Tuning a minibinder against a Pseudomonadota toxin

The target was a toxin from Pseudomonadota, or possibly one domain of it. Its binding site consisted of an N-terminal strand and the helices flanking it.

Target sequence: MRAVFVELVAFRKHRSDYLSDDEYRFLQEELLAEPGAGDVIRGTGGLRKLRFADKRRNKGKRGGLRVIYYYWVGGFQFWMFTLYDKDEMSDLTNDERKELARMLEVEIAQRSAR

Starting binder sequence: IKLSASKDDKGLTAIIIIDDEDVGPYDIWIFPDTKEEMKKDGKIIFETLIRRIEKANPKKVKEYKEAYKEFLKLVDAL

This is the structural model for those sequences.
Amino acid sequence: MRAVFVELVAFRKHRSDYLSDDEYRFLQEELLAEPGAGDVIRGTGGLRKLRFADKRRNKGKRGGLRVIYYYWVGGFQFWMFTLYDKDEMSDLTNDERKELARMLEVEIAQRSAR
Amino acid sequence: IKLSASKDDKGLTAIIIIDDEDVGPYDIWIFPDTKEEMKKDGKIIFETLIRRIEKANPKKVKEYKEAYKEFLKLVDAL
């Protein structure tokens, strides 16, 4: 299965805090099997939030990770925006959503220039 | 810019790591079915990076073009 996964700055910065390379490959395989698995986040232009199970890797198994991504169908690419543990961080603020939406608009515009 | 390309029993993988605040940073994982697809995916990625770096810091454009050439060499060697 052909795919490209792009770790944007926040995802790249925090991924290893939550996911080893092996666990990230499992997340990648889940997205490959079902690119639309995440729920669309209203007001962002198409970003999705995926609830990814954090099996028993951390003590206290309080829930899972939330992964914010975009699936760009034209290039078979997953743009990995950020991730967080729902028990360690509140949901995205309005300012964070606006910034992610702006970043997405820039990426789409550059890709739409074909 | 760090580049790798590899082939094993499970297929082809390329990784492009950009540690440059002007365009990134990014870690990019490419899982193509063929070397030709790896080159196509890499071309799209580097064209985007070069457009971004040209706007952000045109002095670095040469570095990114040279990295693209190195990427192609790595793929050809697989």
């Amino acid at each position: 299965m052909r795919a490209v996964f792009v770790e944007l700055v926040a995802f790249r910065k925090h991924r290893s805090d939550y996911l080893s390379d092996d666990e990230y490959r499992f997340l990648q395989e889940e997205l490959l099997a079902e690119p639309g698995a995440g729920d669309v986040i209203r007001g962002t232009g198409g970003l999705r939030k995926l609830r990814f199970a954090d099996k028993r890797r951390n003590k206290g198994k309080r829930g899972g990770l939330r992964v914010i991504y975009y699936y760009w169908v034209g290039g078979f690419q997953f743009w990995m925006f950020t991730l967080y543990d729902k028990d360690e961080m509140s949901d995205l603020t309005n300012d964070e959503r606006k910034e992610l939406a702006r970043m997405l608009e820039v990426e789409i515009a550059q890709r739409s220039a074909r | 810019i760090k580049l790798s390309a590899s082939k094993d029993d499970k297929g082809l993988t390329a990784i492009i790591i950009i540690d440059d605040e002007d365009v990134g940073p990014y870690d990019i994982w490419i899982f193509p079915d063929t070397k030709e697809e790896m080159k196509k995916d890499g071309k799209i990625i580097f064209e985007t990076l070069i457009r971004r770096i040209e706007k952000a810091n045109p002095k670095k454009v040469k570095e990114y073009k040279e990295a693209y050439k190195e990427f192609l060499k790595l793929v050809d060697a697989l």

All structures and outcomes here were computed, and none was checked by experiment.

The third strand of the 78-residue binder paired with the target's strand, with backbone hydrogen bonds running from binder D27, W29 and F31 to target E7, F5 and A3. The binder's first helix reached target R2 at one end and target E107 and Q110 at the other. Each variant was made from and compared with the parent, the best design up to that point. All mutations were in the binder.

The first variant, D19E, lengthened a loop residue that formed a salt bridge with target R12. For predicted binding, it was inconsequential. Glutamate kept the bridge, suggesting that either acid could reach the arginine, and the starting design remained the parent.

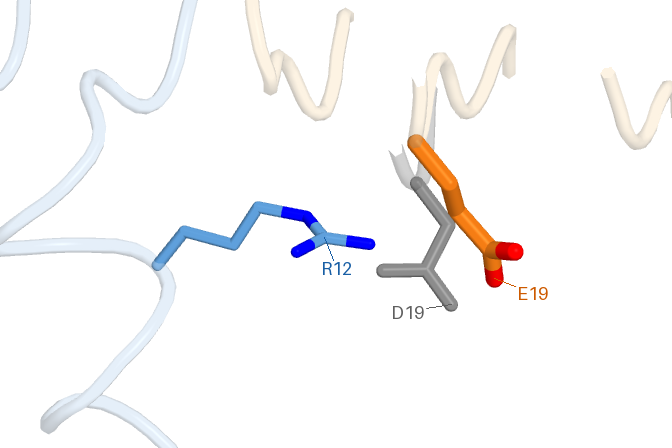
D19E beside target R12, with the old side chain in gray, the new one in orange and target residues in blue. In every panel, a dashed line is a polar contact in that particular model; the text follows the consensus of the predictions, so the two can differ.

D19E+W29Y+F31I combined that mutation with changes to two strand aromatics. W29 had hydrogen-bonded to target E7 and lain against D21, Y24 and R25, while F31 had touched target F5, R25 and Q28. When this variant was modeled, the complex was essentially unaffected. Y29 retained target Y24, I31 retained target F5 and Q28, and E19 lost its bridge. The backbone pairing survived, which may explain why smaller side chains were tolerated.

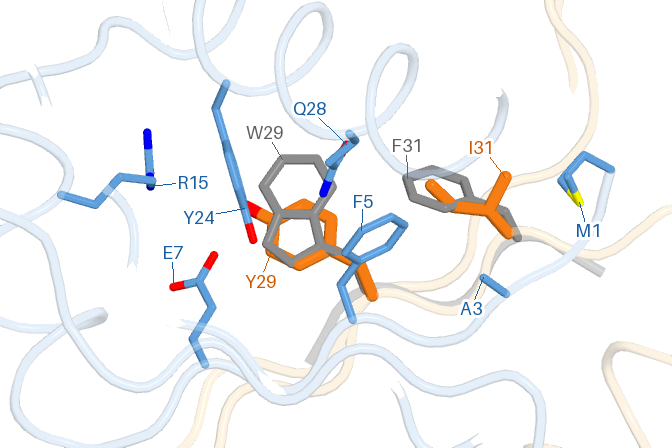
W29Y and F31I near target F5, E7, Y24 and Q28.

I28M placed a flexible side chain where isoleucine had rested on target V6. Once it was introduced, the predicted interaction persisted much as before. Methionine covered the same valine, apparently an equivalent nonpolar contact.

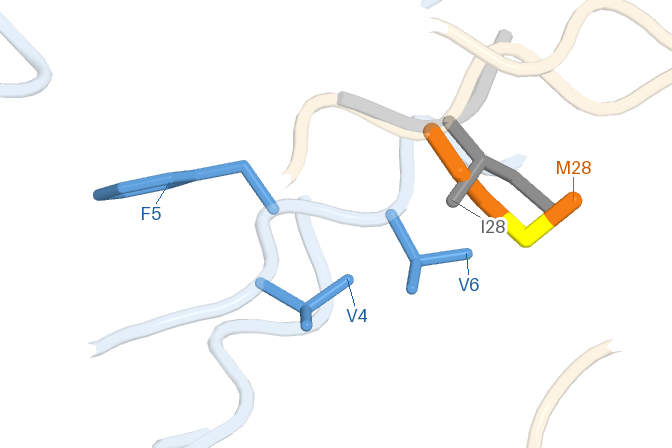
I28M with target V4, F5 and V6.

D27W+I28Y+R52Q changed that position again, along with D27, which bridged to target R12 but sat near the like-charged E7, and R52, which bridged to target E107 and hydrogen-bonded to Q110. In the model, this mutant looked like a wash. W27 lay against target E7 and R12, Y28 covered target V6, and Q52 kept the hydrogen bond. Added packing may have offset the lost salt bridges, which included that of binder D19.

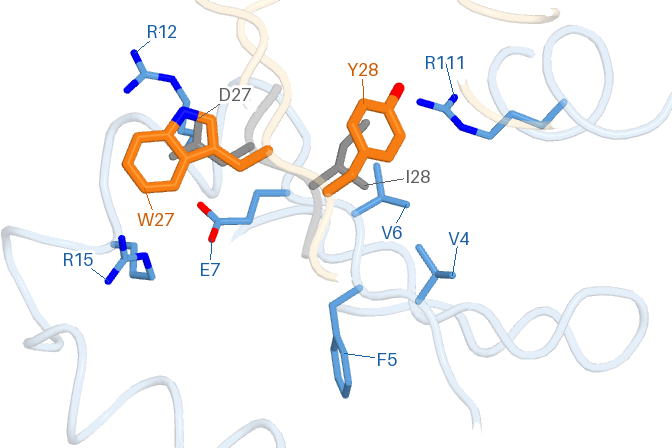
D27W and I28Y near target V6, E7, R12 and R111.

I30T made a strand residue that leaned on target V4 smaller and more polar. With it in place, the binder was predicted to underperform the parent by a wide margin, and no reliable bound structure emerged. Threonine suits strands well, so the likelier cause was lost nonpolar packing, against the target or within the binder.

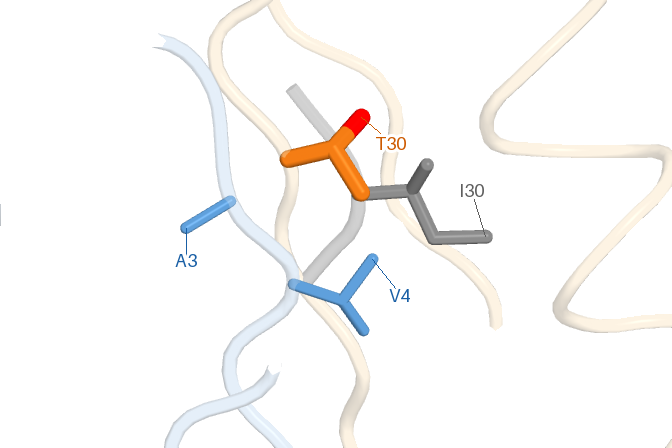
I30T with target A3 and V4.

Y26Q+W29Y+R52E removed a ring that touched target V6 and L8, shrank the tryptophan near target E7 and Y24, and reversed the charge facing target E107. Following these mutations, the modeled complex was less stable, and its geometry was too uncertain to interpret. Repulsion between binder E52 and target E107 was plausible, but the variant did not isolate it.

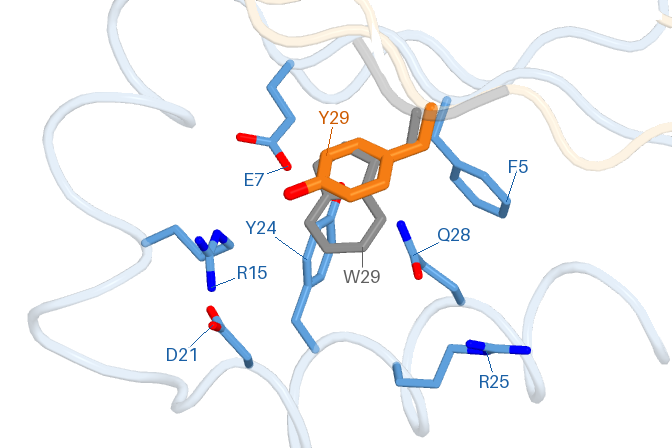
W29Y among target F5, E7, D21, Y24 and R25.

P32A replaced a proline at the end of the pairing strand that only grazed target R2. For predicted binding, it was beneficial, and this variant became the parent. A32 made a backbone hydrogen bond with target M1, although binder W29 lost touch with target R25. Proline lacks an amide hydrogen and restricts the backbone, so removing it probably let the pairing extend.

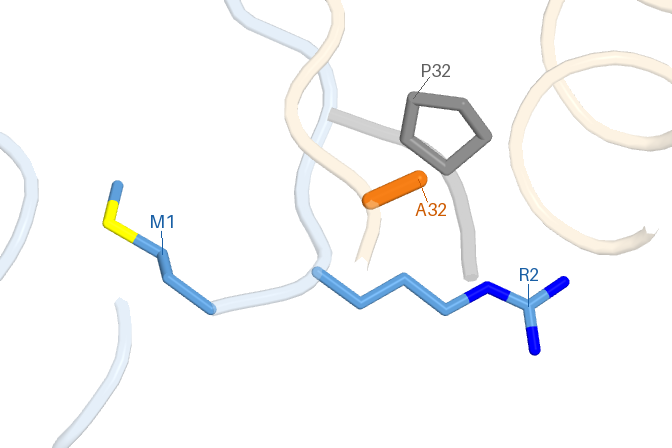
P32A with target M1 and R2.

A32G then removed the methyl group from the residue paired with target M1. When it was modeled, the complex was about as stable, and alanine stayed. Glycine made the same hydrogen bond, supporting the idea that the backbone mattered most here.

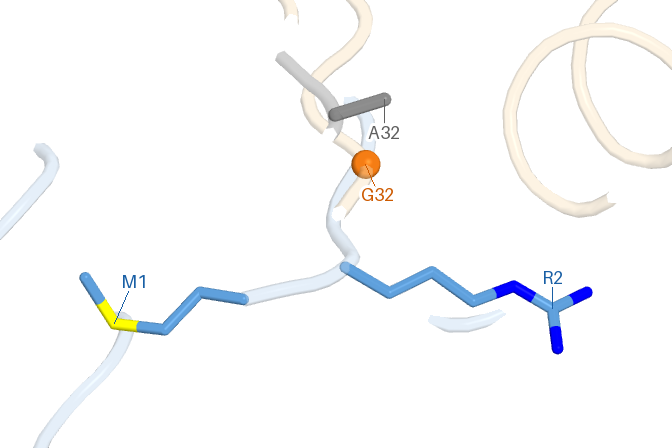
A32G with target M1 and R2.

R52S shortened the arginine that engaged target E107 and Q110 and now also lay near the positive R111. Once it was introduced, the computed interaction held steady, so the parent was kept. Serine only brushed target Q110. The lost salt bridge may have been worth little, or been balanced by relief from repulsion.

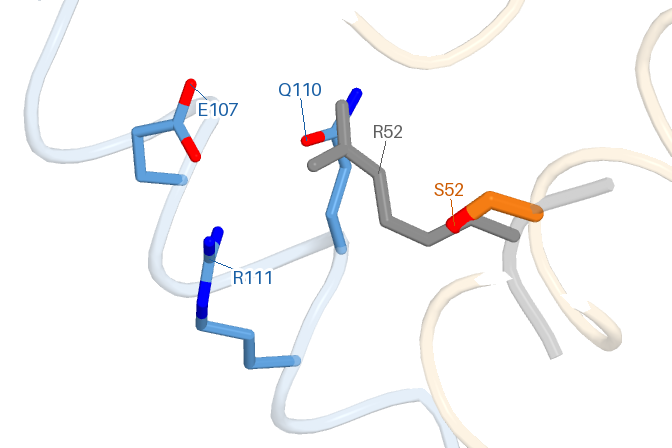
R52S facing target E107, Q110 and R111.

T48F enlarged a helix residue that touched target R111. This mutant looked like an improvement in the prediction and was carried forward. F48 spread across target Q110 and R111, and binder Y26 gained packing against target E107. Glutamine and arginine have nonpolar stems beneath their polar tips, which probably gave the ring a useful surface.

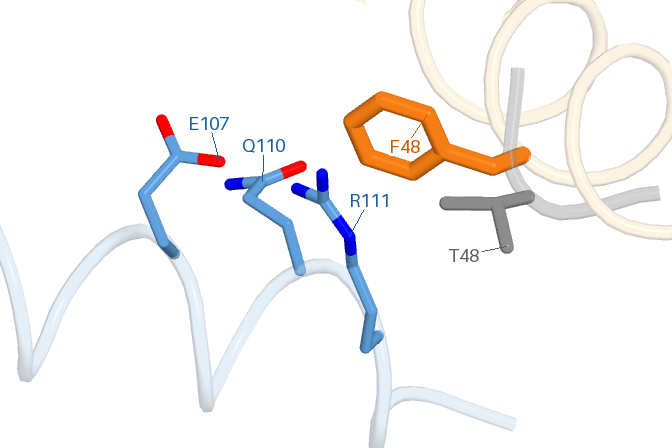
T48F facing target E107, Q110 and R111.

I18W+Y26Q+K40E altered three separate spots. I18 had scarcely reached target R12, Y26 had contacted target V6, L8 and E107, and K40 had sat near the like-charged target R2. With these mutations in place, the binder was predicted to outbind the parent, and it took over that role. W18 remained peripheral, Q26 kept target V6 and hydrogen-bonded to R111, and both E40 and binder E37 bridged to target R2. Turning repulsion into attraction was an appealing explanation, though no mutation could be credited alone.

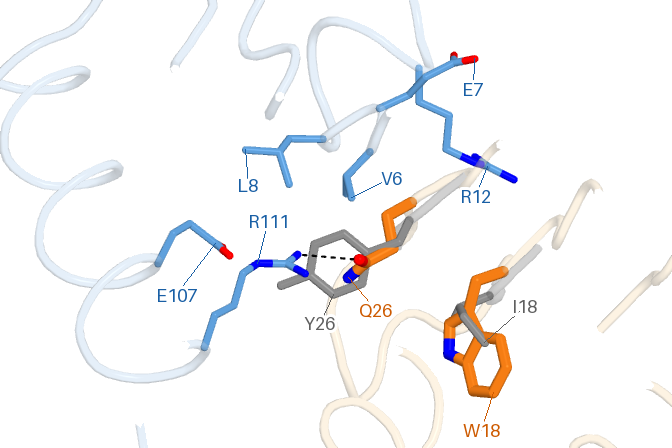
Y26Q and I18W near target V6, L8, R12, E107 and R111.

D27N+W29Y+I44M neutralized the acid bridging to target R12, reduced the ring contacting target E7, D21 and Y24, and changed a residue at the fringe of target Q77. Following these mutations, the predicted complex was less stable, and the parent stood. N27 hydrogen-bonded to target E7 and R12, Y29 lost the hydrogen bond to target E7 and the contact with D21, and M44 remained marginal. Binder Q26 also lost target V6, and binder E37 its bridge. Since W29Y and loss of the D27 charge had each been tolerated in other combinations, small losses may have accumulated.

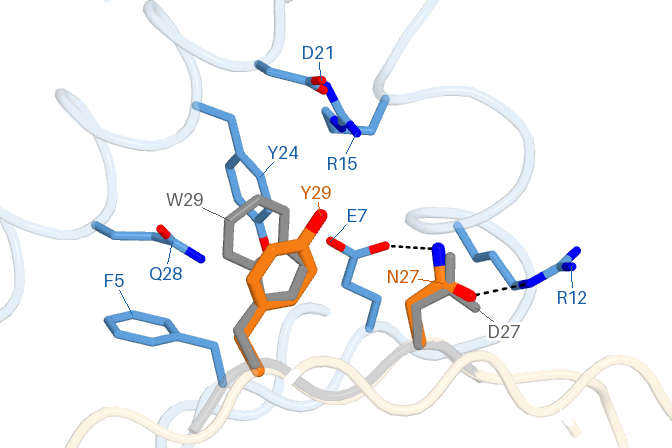
W29Y and D27N near target E7, R12, D21 and Y24.

F31M+A32L+R51L changed the ring nestled among target M1, F5, R25 and Q28, the alanine paired with target M1, and the arginine hydrogen-bonded to the backbone of target Q110. For predicted binding, the combination was very harmful, leaving no trustworthy bound arrangement. Leucine may have crowded the strand's end, but there were no dependable contacts to settle the cause.

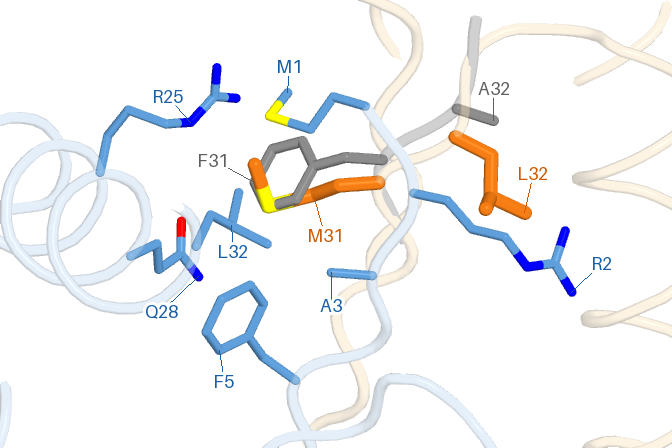
F31M and A32L near target M1, R2, F5, R25 and Q28.

F31H alone put a polar ring in that same cluster of target residues. When it was modeled, the complex was little affected, so phenylalanine stayed. Histidine kept the backbone bond to target A3, touched F5, R25 and Q28, and added a hydrogen bond to Q28, perhaps compensating for lost contact with M1.

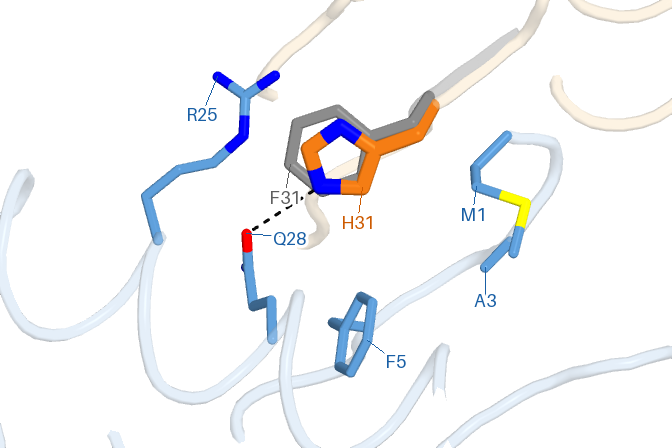
F31H among target M1, A3, F5, R25 and Q28.

F48S removed the ring lying across target Q110 and R111. Once it was introduced, the predicted interaction weakened, and F48 was retained. Serine hardly reached either residue, and new packing by binder P25, Q26 and R52 did not make up the difference. Together with T48F, this suggested that the position needed a broad nonpolar surface.

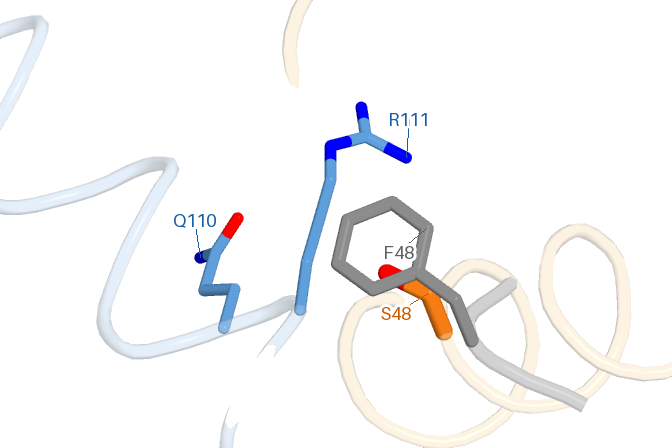
F48S facing target Q110 and R111.

E40D+D41Q+R51Y changed two acids that bridged to target R2, with D41 also touching target V4, and the arginine bonded to target Q110. In the model, this mutant looked like a step backward and was not kept. D40 had no consistent partner, while Q41 and Y51 only skimmed target V4 and A113, respectively. Binder I30 also slipped off target V4. Losing the bridges to R2 probably contributed, despite a new one between binder D8 and target R25, but the effects could not be separated.

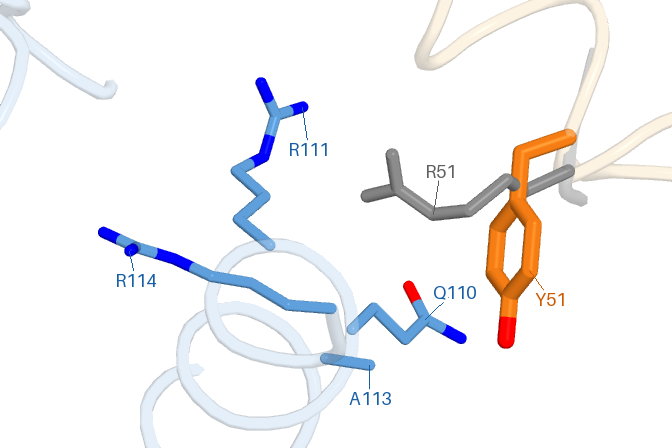
R51Y near target Q110, R111, A113 and R114.

The best design overall carried I18W+Y26Q+P32A+K40E+T48F. It was predicted to bind far better than the start, with a confidently modeled interface.

Final binder sequence: IKLSASKDDKGLTAIIIWDDEDVGPQDIWIFADTKEEMKEDGKIIFEFLIRRIEKANPKKVKEYKEAYKEFLKLVDAL

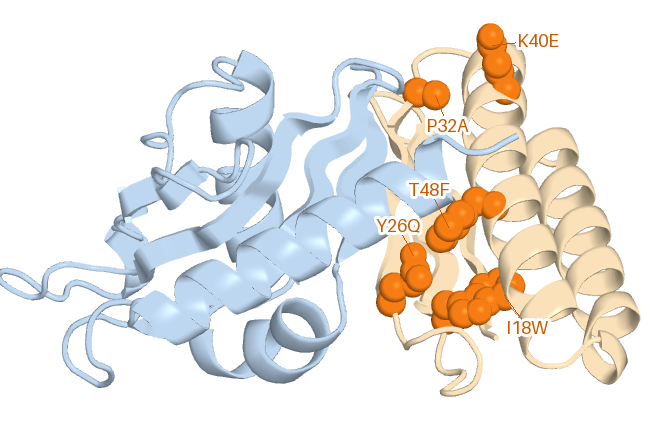
The final complex, with the target in pale blue, the binder in pale orange and side chains that differ from the start as orange spheres.

Against this target, the predictions favored a binder strand paired with target M1 through E7, ending in a small residue such as alanine or glycine at binder position 32. They favored isoleucine at 30 over target V4, a broad ring at 48 across target Q110 and R111, and acids at 37, 40 and 41 around target R2, although the evidence for those acids came from combined mutations. Binder positions 19, 28 and 31 accepted chemically related replacements, and 52 accepted neutral polar ones. Binder D27 and W29 were replaceable in some combinations but safer kept. The choices to avoid were proline at 32, a small polar side chain at 30 or 48 and, more tentatively, bulk at 32 or like charges facing target R2 and E107.